A nanobody against a bacterial BolA family transcriptional regulator

The surface this nanobody covers on its target, a bacterial BolA family transcriptional regulator, is formed mainly by helices and the loops beside them. It offers leucines, alanines and a phenylalanine for nonpolar packing, along with charged side chains and exposed backbone. None of these binders has been made or tested, so every structure and binding effect we discuss is a prediction.

The target sequence is: MTEHKTQLSRASRIETQLRELFSPVHFVLTDQSSQHAGHAGARPGGETHYHLSMHAAAFQGLSRVARQRLVYDALREEFDTGLHALTLDLKEAAGA

The starting nanobody, our first lead, is: EVQLVESGGGLVQAGGSLRLSCVASGIRISSRLSAWYRQPPGNERDWVATIFRSDPVYADSVKGRFTVSRDNAKNTLYLQMNSLEPEDTATYYCWDASKKIWGQGTLVTVSS

Residues are numbered sequentially along each chain, without an antibody numbering scheme. Every change is in the binder, and each candidate is built from the current lead and compared with it.

1. We begin with S31A+T50A+R53D, which is predicted to be severely damaging. In the current lead, binder T50 rests against target L70, while binder R53 forms a salt bridge with target E77 and a hydrogen bond to the backbone of D73. Binder S31 only grazes the target. The candidate cannot be placed reliably, but an aspartate facing two acids is a plausible source of trouble.

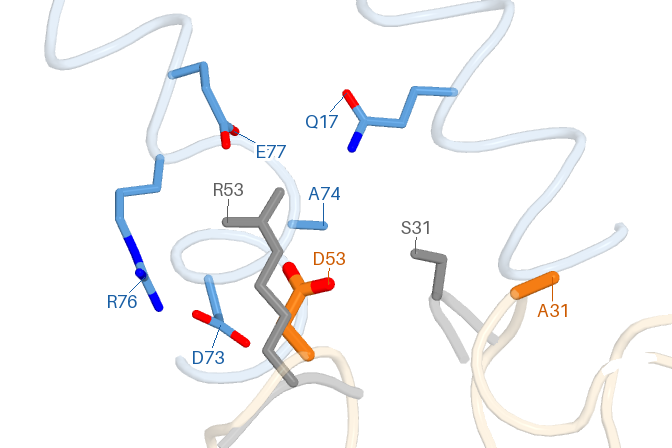
R53D and S31A are overlaid on the earlier pose near target D73, R76 and E77, with old side chains gray, new ones orange and target residues blue. The close-ups each come from a single predicted structure, whose polar contacts are dashed; the text goes by what most predictions agree on, which may be fewer bonds.

2. V57Y+S98R+K100Q is predicted to be tolerated, with little net effect. Binder Y57 keeps the packing on target R69 and L70, loses A66 and adds a hydrogen bond to D73. Binder R98 gains a salt bridge to target E20, while Q100 holds the backbone of target S23 but loses A96. Gains and losses may cancel, and the starting design remains the current lead.

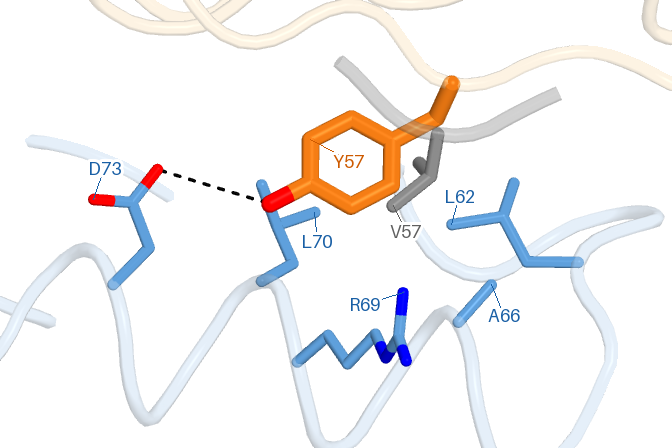
V57Y is shown with target A66, R69, L70 and D73.

3. The pair F52D+R53K is predicted to be damaging. Binder F52 lies against target L21, D73 and A74, whereas the aspartate merely brushes R76. The lysine keeps the positive charge of binder R53 but finds no lasting partner, and the nanobody sits differently. Preserving that charge apparently does not suffice when the neighboring ring becomes an acid.

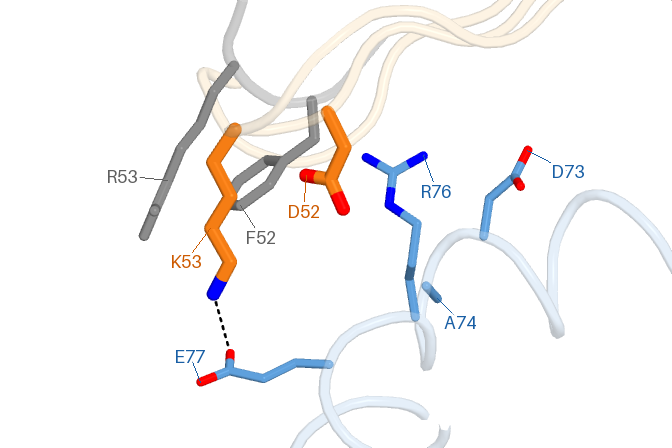
F52D and R53K appear near target D73, A74, R76 and E77, with the old binder overlaid on the new pose.

4. Next comes L33F+S98Y, predicted to be strongly damaging. In the current lead, binder L33 meets target F22, and the backbone of binder S98 hydrogen-bonds to target S23. Two added rings may crowd these sites, although without a dependable model of the complex we cannot say which matters.

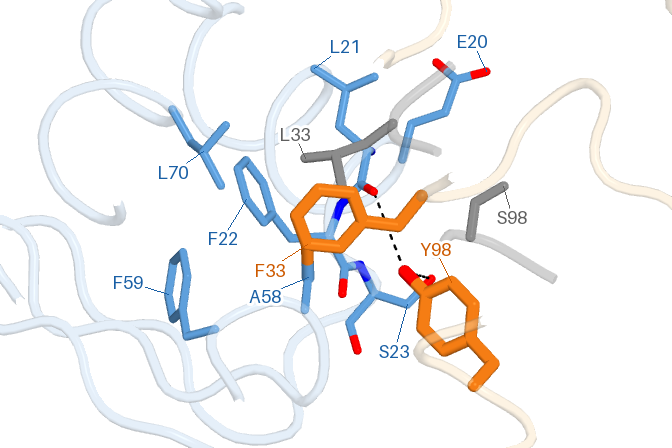
L33F and S98Y are shown among target E20, L21, F22 and S23.

5. With F52N+W95F, the result is predicted to be damaging. Binder N52 hydrogen-bonds to target D73 but gives up the ring's packing, and neighboring R53 loses its bond to the target backbone. Binder W95 spans target A57 and A58, whereas the smaller phenylalanine reaches only A57. The new contacts seem a poor exchange for the nonpolar coverage lost.

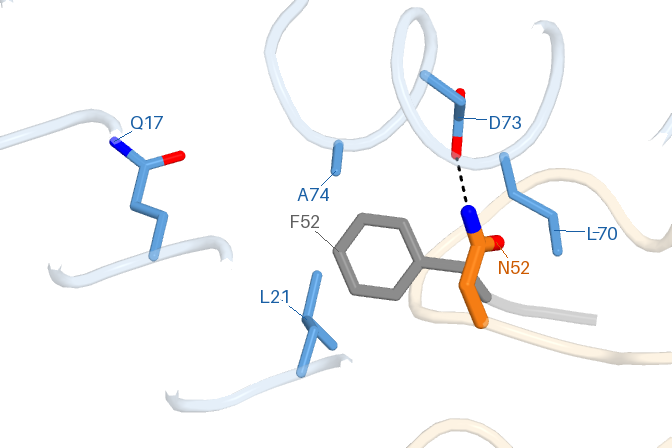
F52N is shown beside target L21, D73 and A74.

6. T50N+R53Y+V57W is predicted to be highly damaging, and yields no trustworthy pose. In the current lead, binder T50 and V57 both touch target L70, and V57 also meets A66 and R69. Added polarity or bulk could disturb that patch, and tyrosine cannot reproduce the salt bridge from binder R53 to target E77.

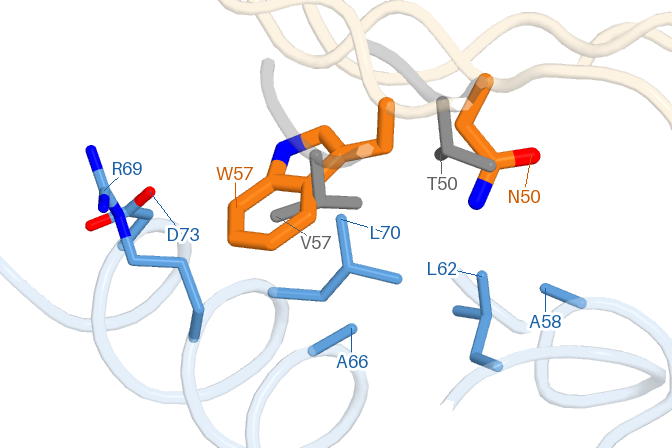
V57W and T50N appear with target L62, A66, R69 and L70.

7. Now we take F52N+W95Y, which is predicted to be severely damaging. Binder N52 again bonds to target D73, but Y95 hardly reaches target A57, and binder R53 and K100 both lose hydrogen bonds to the target backbone. This differs from candidate 5 by a single hydroxyl, which suggests that a polar tip suits the target's alanine patch poorly.

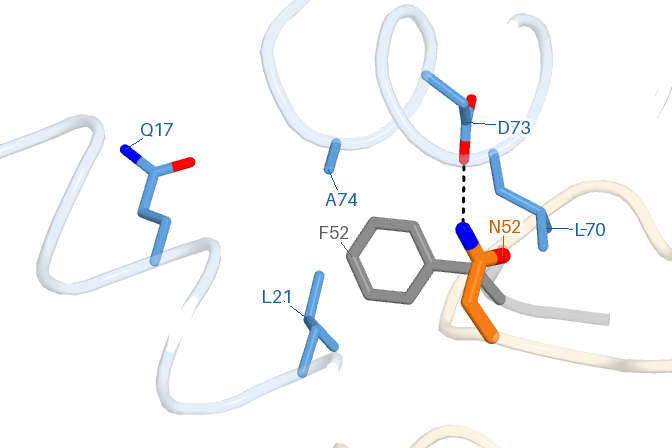
F52N is drawn with target L21, L70, D73 and A74.

8. Together, S31E+R53L+K100N are predicted to be damaging. Binder position 31 stays marginal. Leucine at 53 loses the links to target E77 and D73, and the shorter asparagine at 100 no longer reaches target S23 or A96. Losing polar attachments at two separate places probably explains the decline.

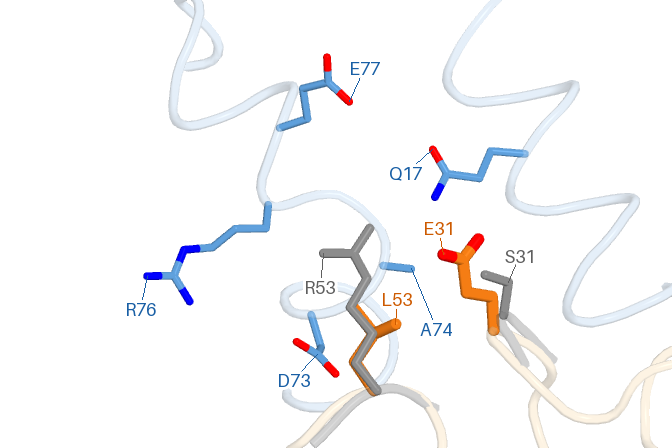
R53L and S31E are shown with target Q17, D73, R76 and E77.

9. The combination L33W+F52I+A97I is predicted to be very damaging. Binder A97 lightly touches target L21, F22, S23 and A58, and binder L33 also meets F22. Enlarging both could overfill that space, while position 52 loses its flat ring. No reliable pose emerges to check this reading.

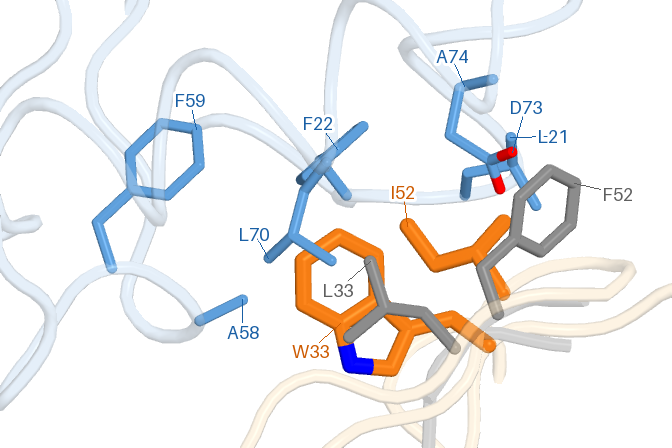
L33W and F52I appear among target L21, F22, L70 and A74.

10. L33W+F52I+V57I is also predicted to be very damaging, again without a credible placement. Binder A97 is untouched here, so enlarging it is not required for such a loss. Suspicion falls on the shared changes, which face target F22 and the patch around L21 and A74, though neither is tried alone.

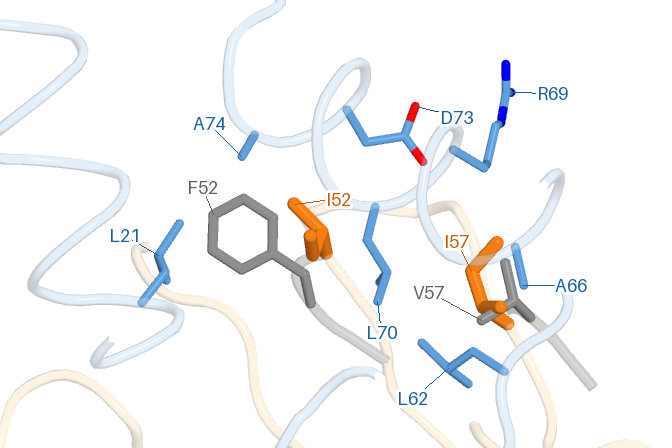
V57I and F52I are shown with target L21, A66, R69, L70 and D73.

11. For W95L+S98W, the effect is predicted to be strongly damaging. Binder L95 loses hold of target A57 and A58. Binder W98 lies against target E20 and S23, but the hydrogen bonds from binder positions 98 and 100 to S23 disappear. A tryptophan at this new site does not appear to make up for those losses.

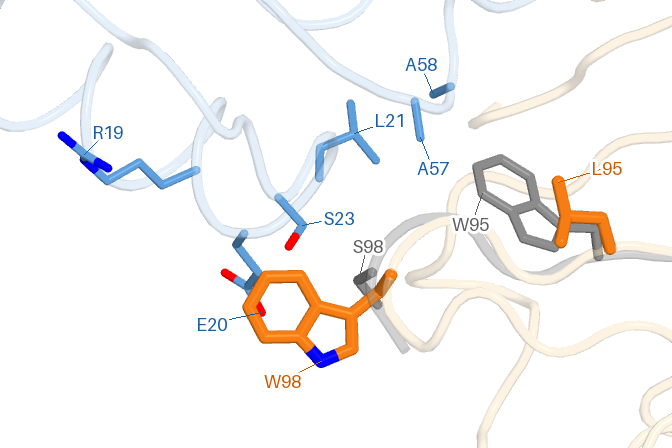
S98W and W95L are drawn near target E20, S23, A57 and A58.

12. We turn to L33Y+K100N, predicted to be severely damaging. The changes affect the contact of binder L33 with target F22 and the bond from binder K100 to target S23, and the pose becomes uncertain. Every candidate with an aromatic residue at 33 behaves this way, suggesting limited room, although each carries other changes.

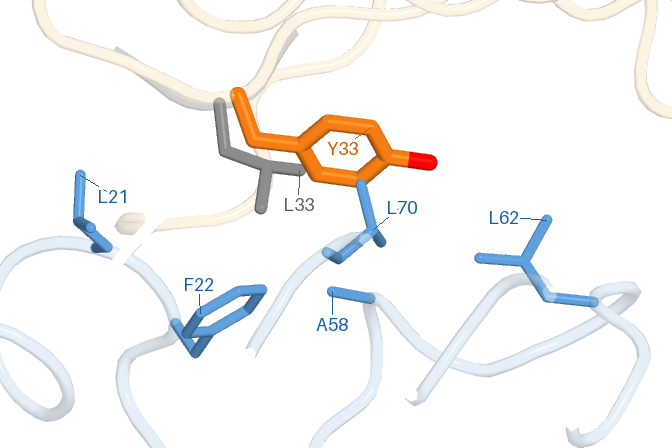
L33Y is shown beside target L21, F22, A58 and L70.

13. L33I+V57Y+S98R is predicted to be advantageous, and becomes the current lead. Where leucine meets only target F22, binder I33 reaches L21, F22 and L70. Binder Y57 covers target R69 and L70, and R98 adds packing on target E20 while keeping its backbone bond to S23. Target L70 also exchanges binder T50 for F52. Candidate 2 shares two of these changes, so the gain plausibly reflects the differently branched isoleucine, the retained K100, or both.

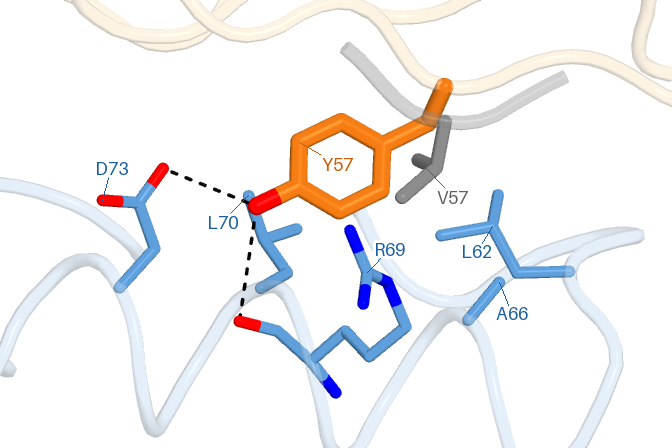
V57Y appears with target L62, A66, R69, L70 and D73.

14. On that background, I29L+S54E is predicted to be advantageous, so both changes join the current lead. Neither binder position makes a persistent contact with the target, before or after. The contacts do not explain this gain.

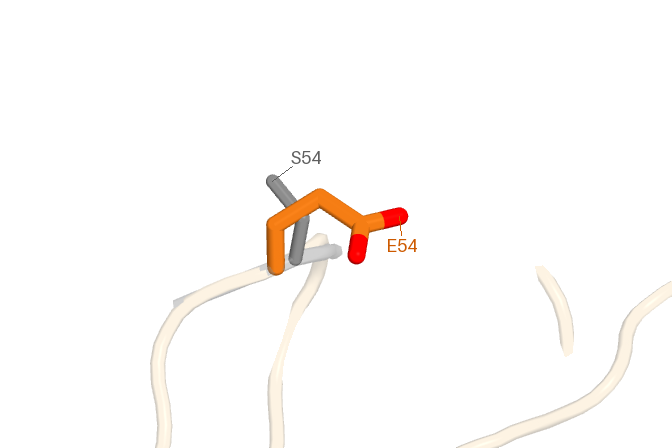
S54E is shown with no target residue near enough to draw.

15. The changes D55L+Y57E are predicted to be damaging. Binder D55, though close to the like charge of target D73, forms a salt bridge with R76; leucine trades this for packing on R69 and L70. Binder E57 pairs with target R69 and touches A66, but binder positions 57 and 33 both lose target L70. The original arrangement of acid and ring seems to match this helix better.

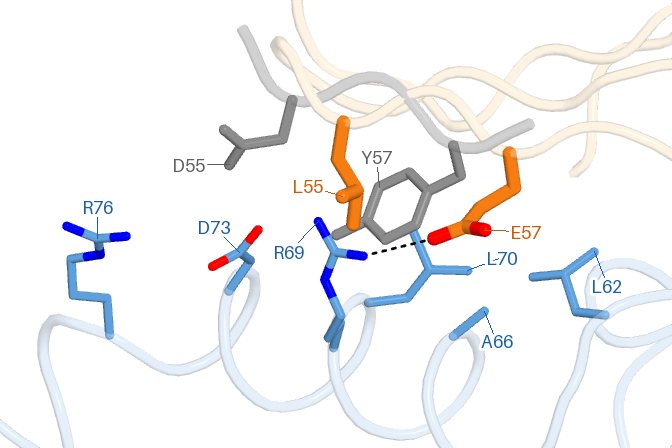
Y57E and D55L are drawn with target A66, R69, L70, D73 and R76.

16. I33V+A97G is predicted to be highly damaging. Each change removes just one carbon. Binder V33 keeps target F22 but loses L21 and L70, and G97 retains only a faint touch on target F22. The site is probably underfilled, and glycine may also loosen the binder's CDR3 loop.

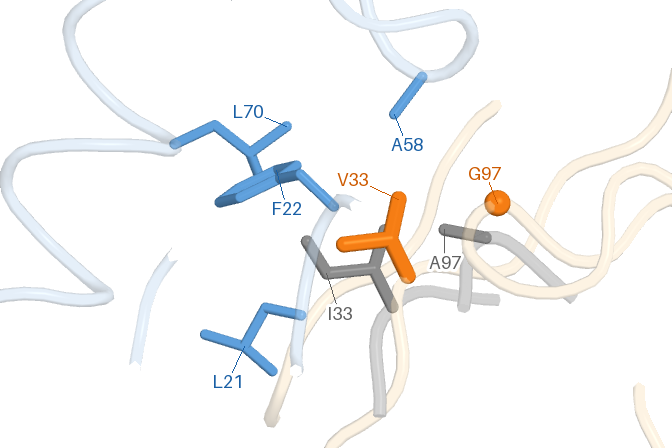
I33V and A97G are shown among target L21, F22, A58 and L70.

The best design overall is candidate 14, which carries I29L+L33I+S54E+V57Y+S98R and is predicted to be a large improvement on the start, with a confidently modelled interface.

Its sequence is: EVQLVESGGGLVQAGGSLRLSCVASGIRLSSRISAWYRQPPGNERDWVATIFREDPYYADSVKGRFTVSRDNAKNTLYLQMNSLEPEDTATYYCWDARKKIWGQGTLVTVSS

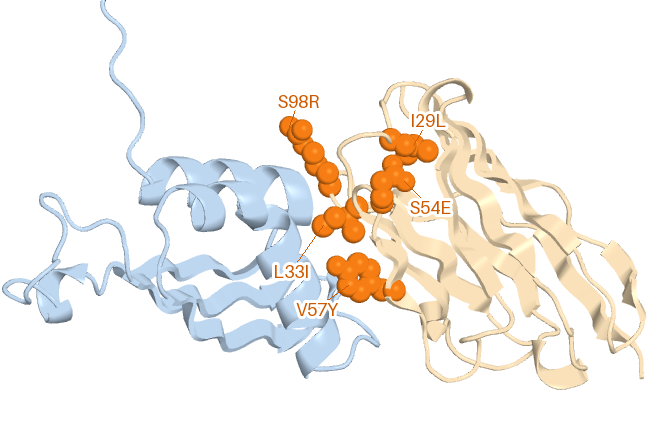
The whole final complex shows the target in pale blue, the binder in pale orange and the side chains that differ from the start as orange spheres.

So what does this target want? The predictions favor closely fitted nonpolar side chains: binder I33 against target L21, F22 and L70, binder F52 over target L21, L70, D73 and A74, and binder W95 across target A57 and A58. Binder Y57 extends this coverage to target R69, and framework W47 covers target G61 and L62.

Around that packing, they favor complementary charges, with binder R53 facing target D73 and E77 and binder D55 facing target R76. Long side chains suit binder positions 98 and 100, where R98 lies along target E20 and K100 reaches the backbone of target S23. Binder L29 and E54 are favored as a pair, for reasons unknown.

Because the changes come in groups, the warnings are inferences. The predictions argue against aromatic or undersized residues at binder position 33, against replacing F52, R53 or W95, and against resizing A97 or shortening K100 to asparagine.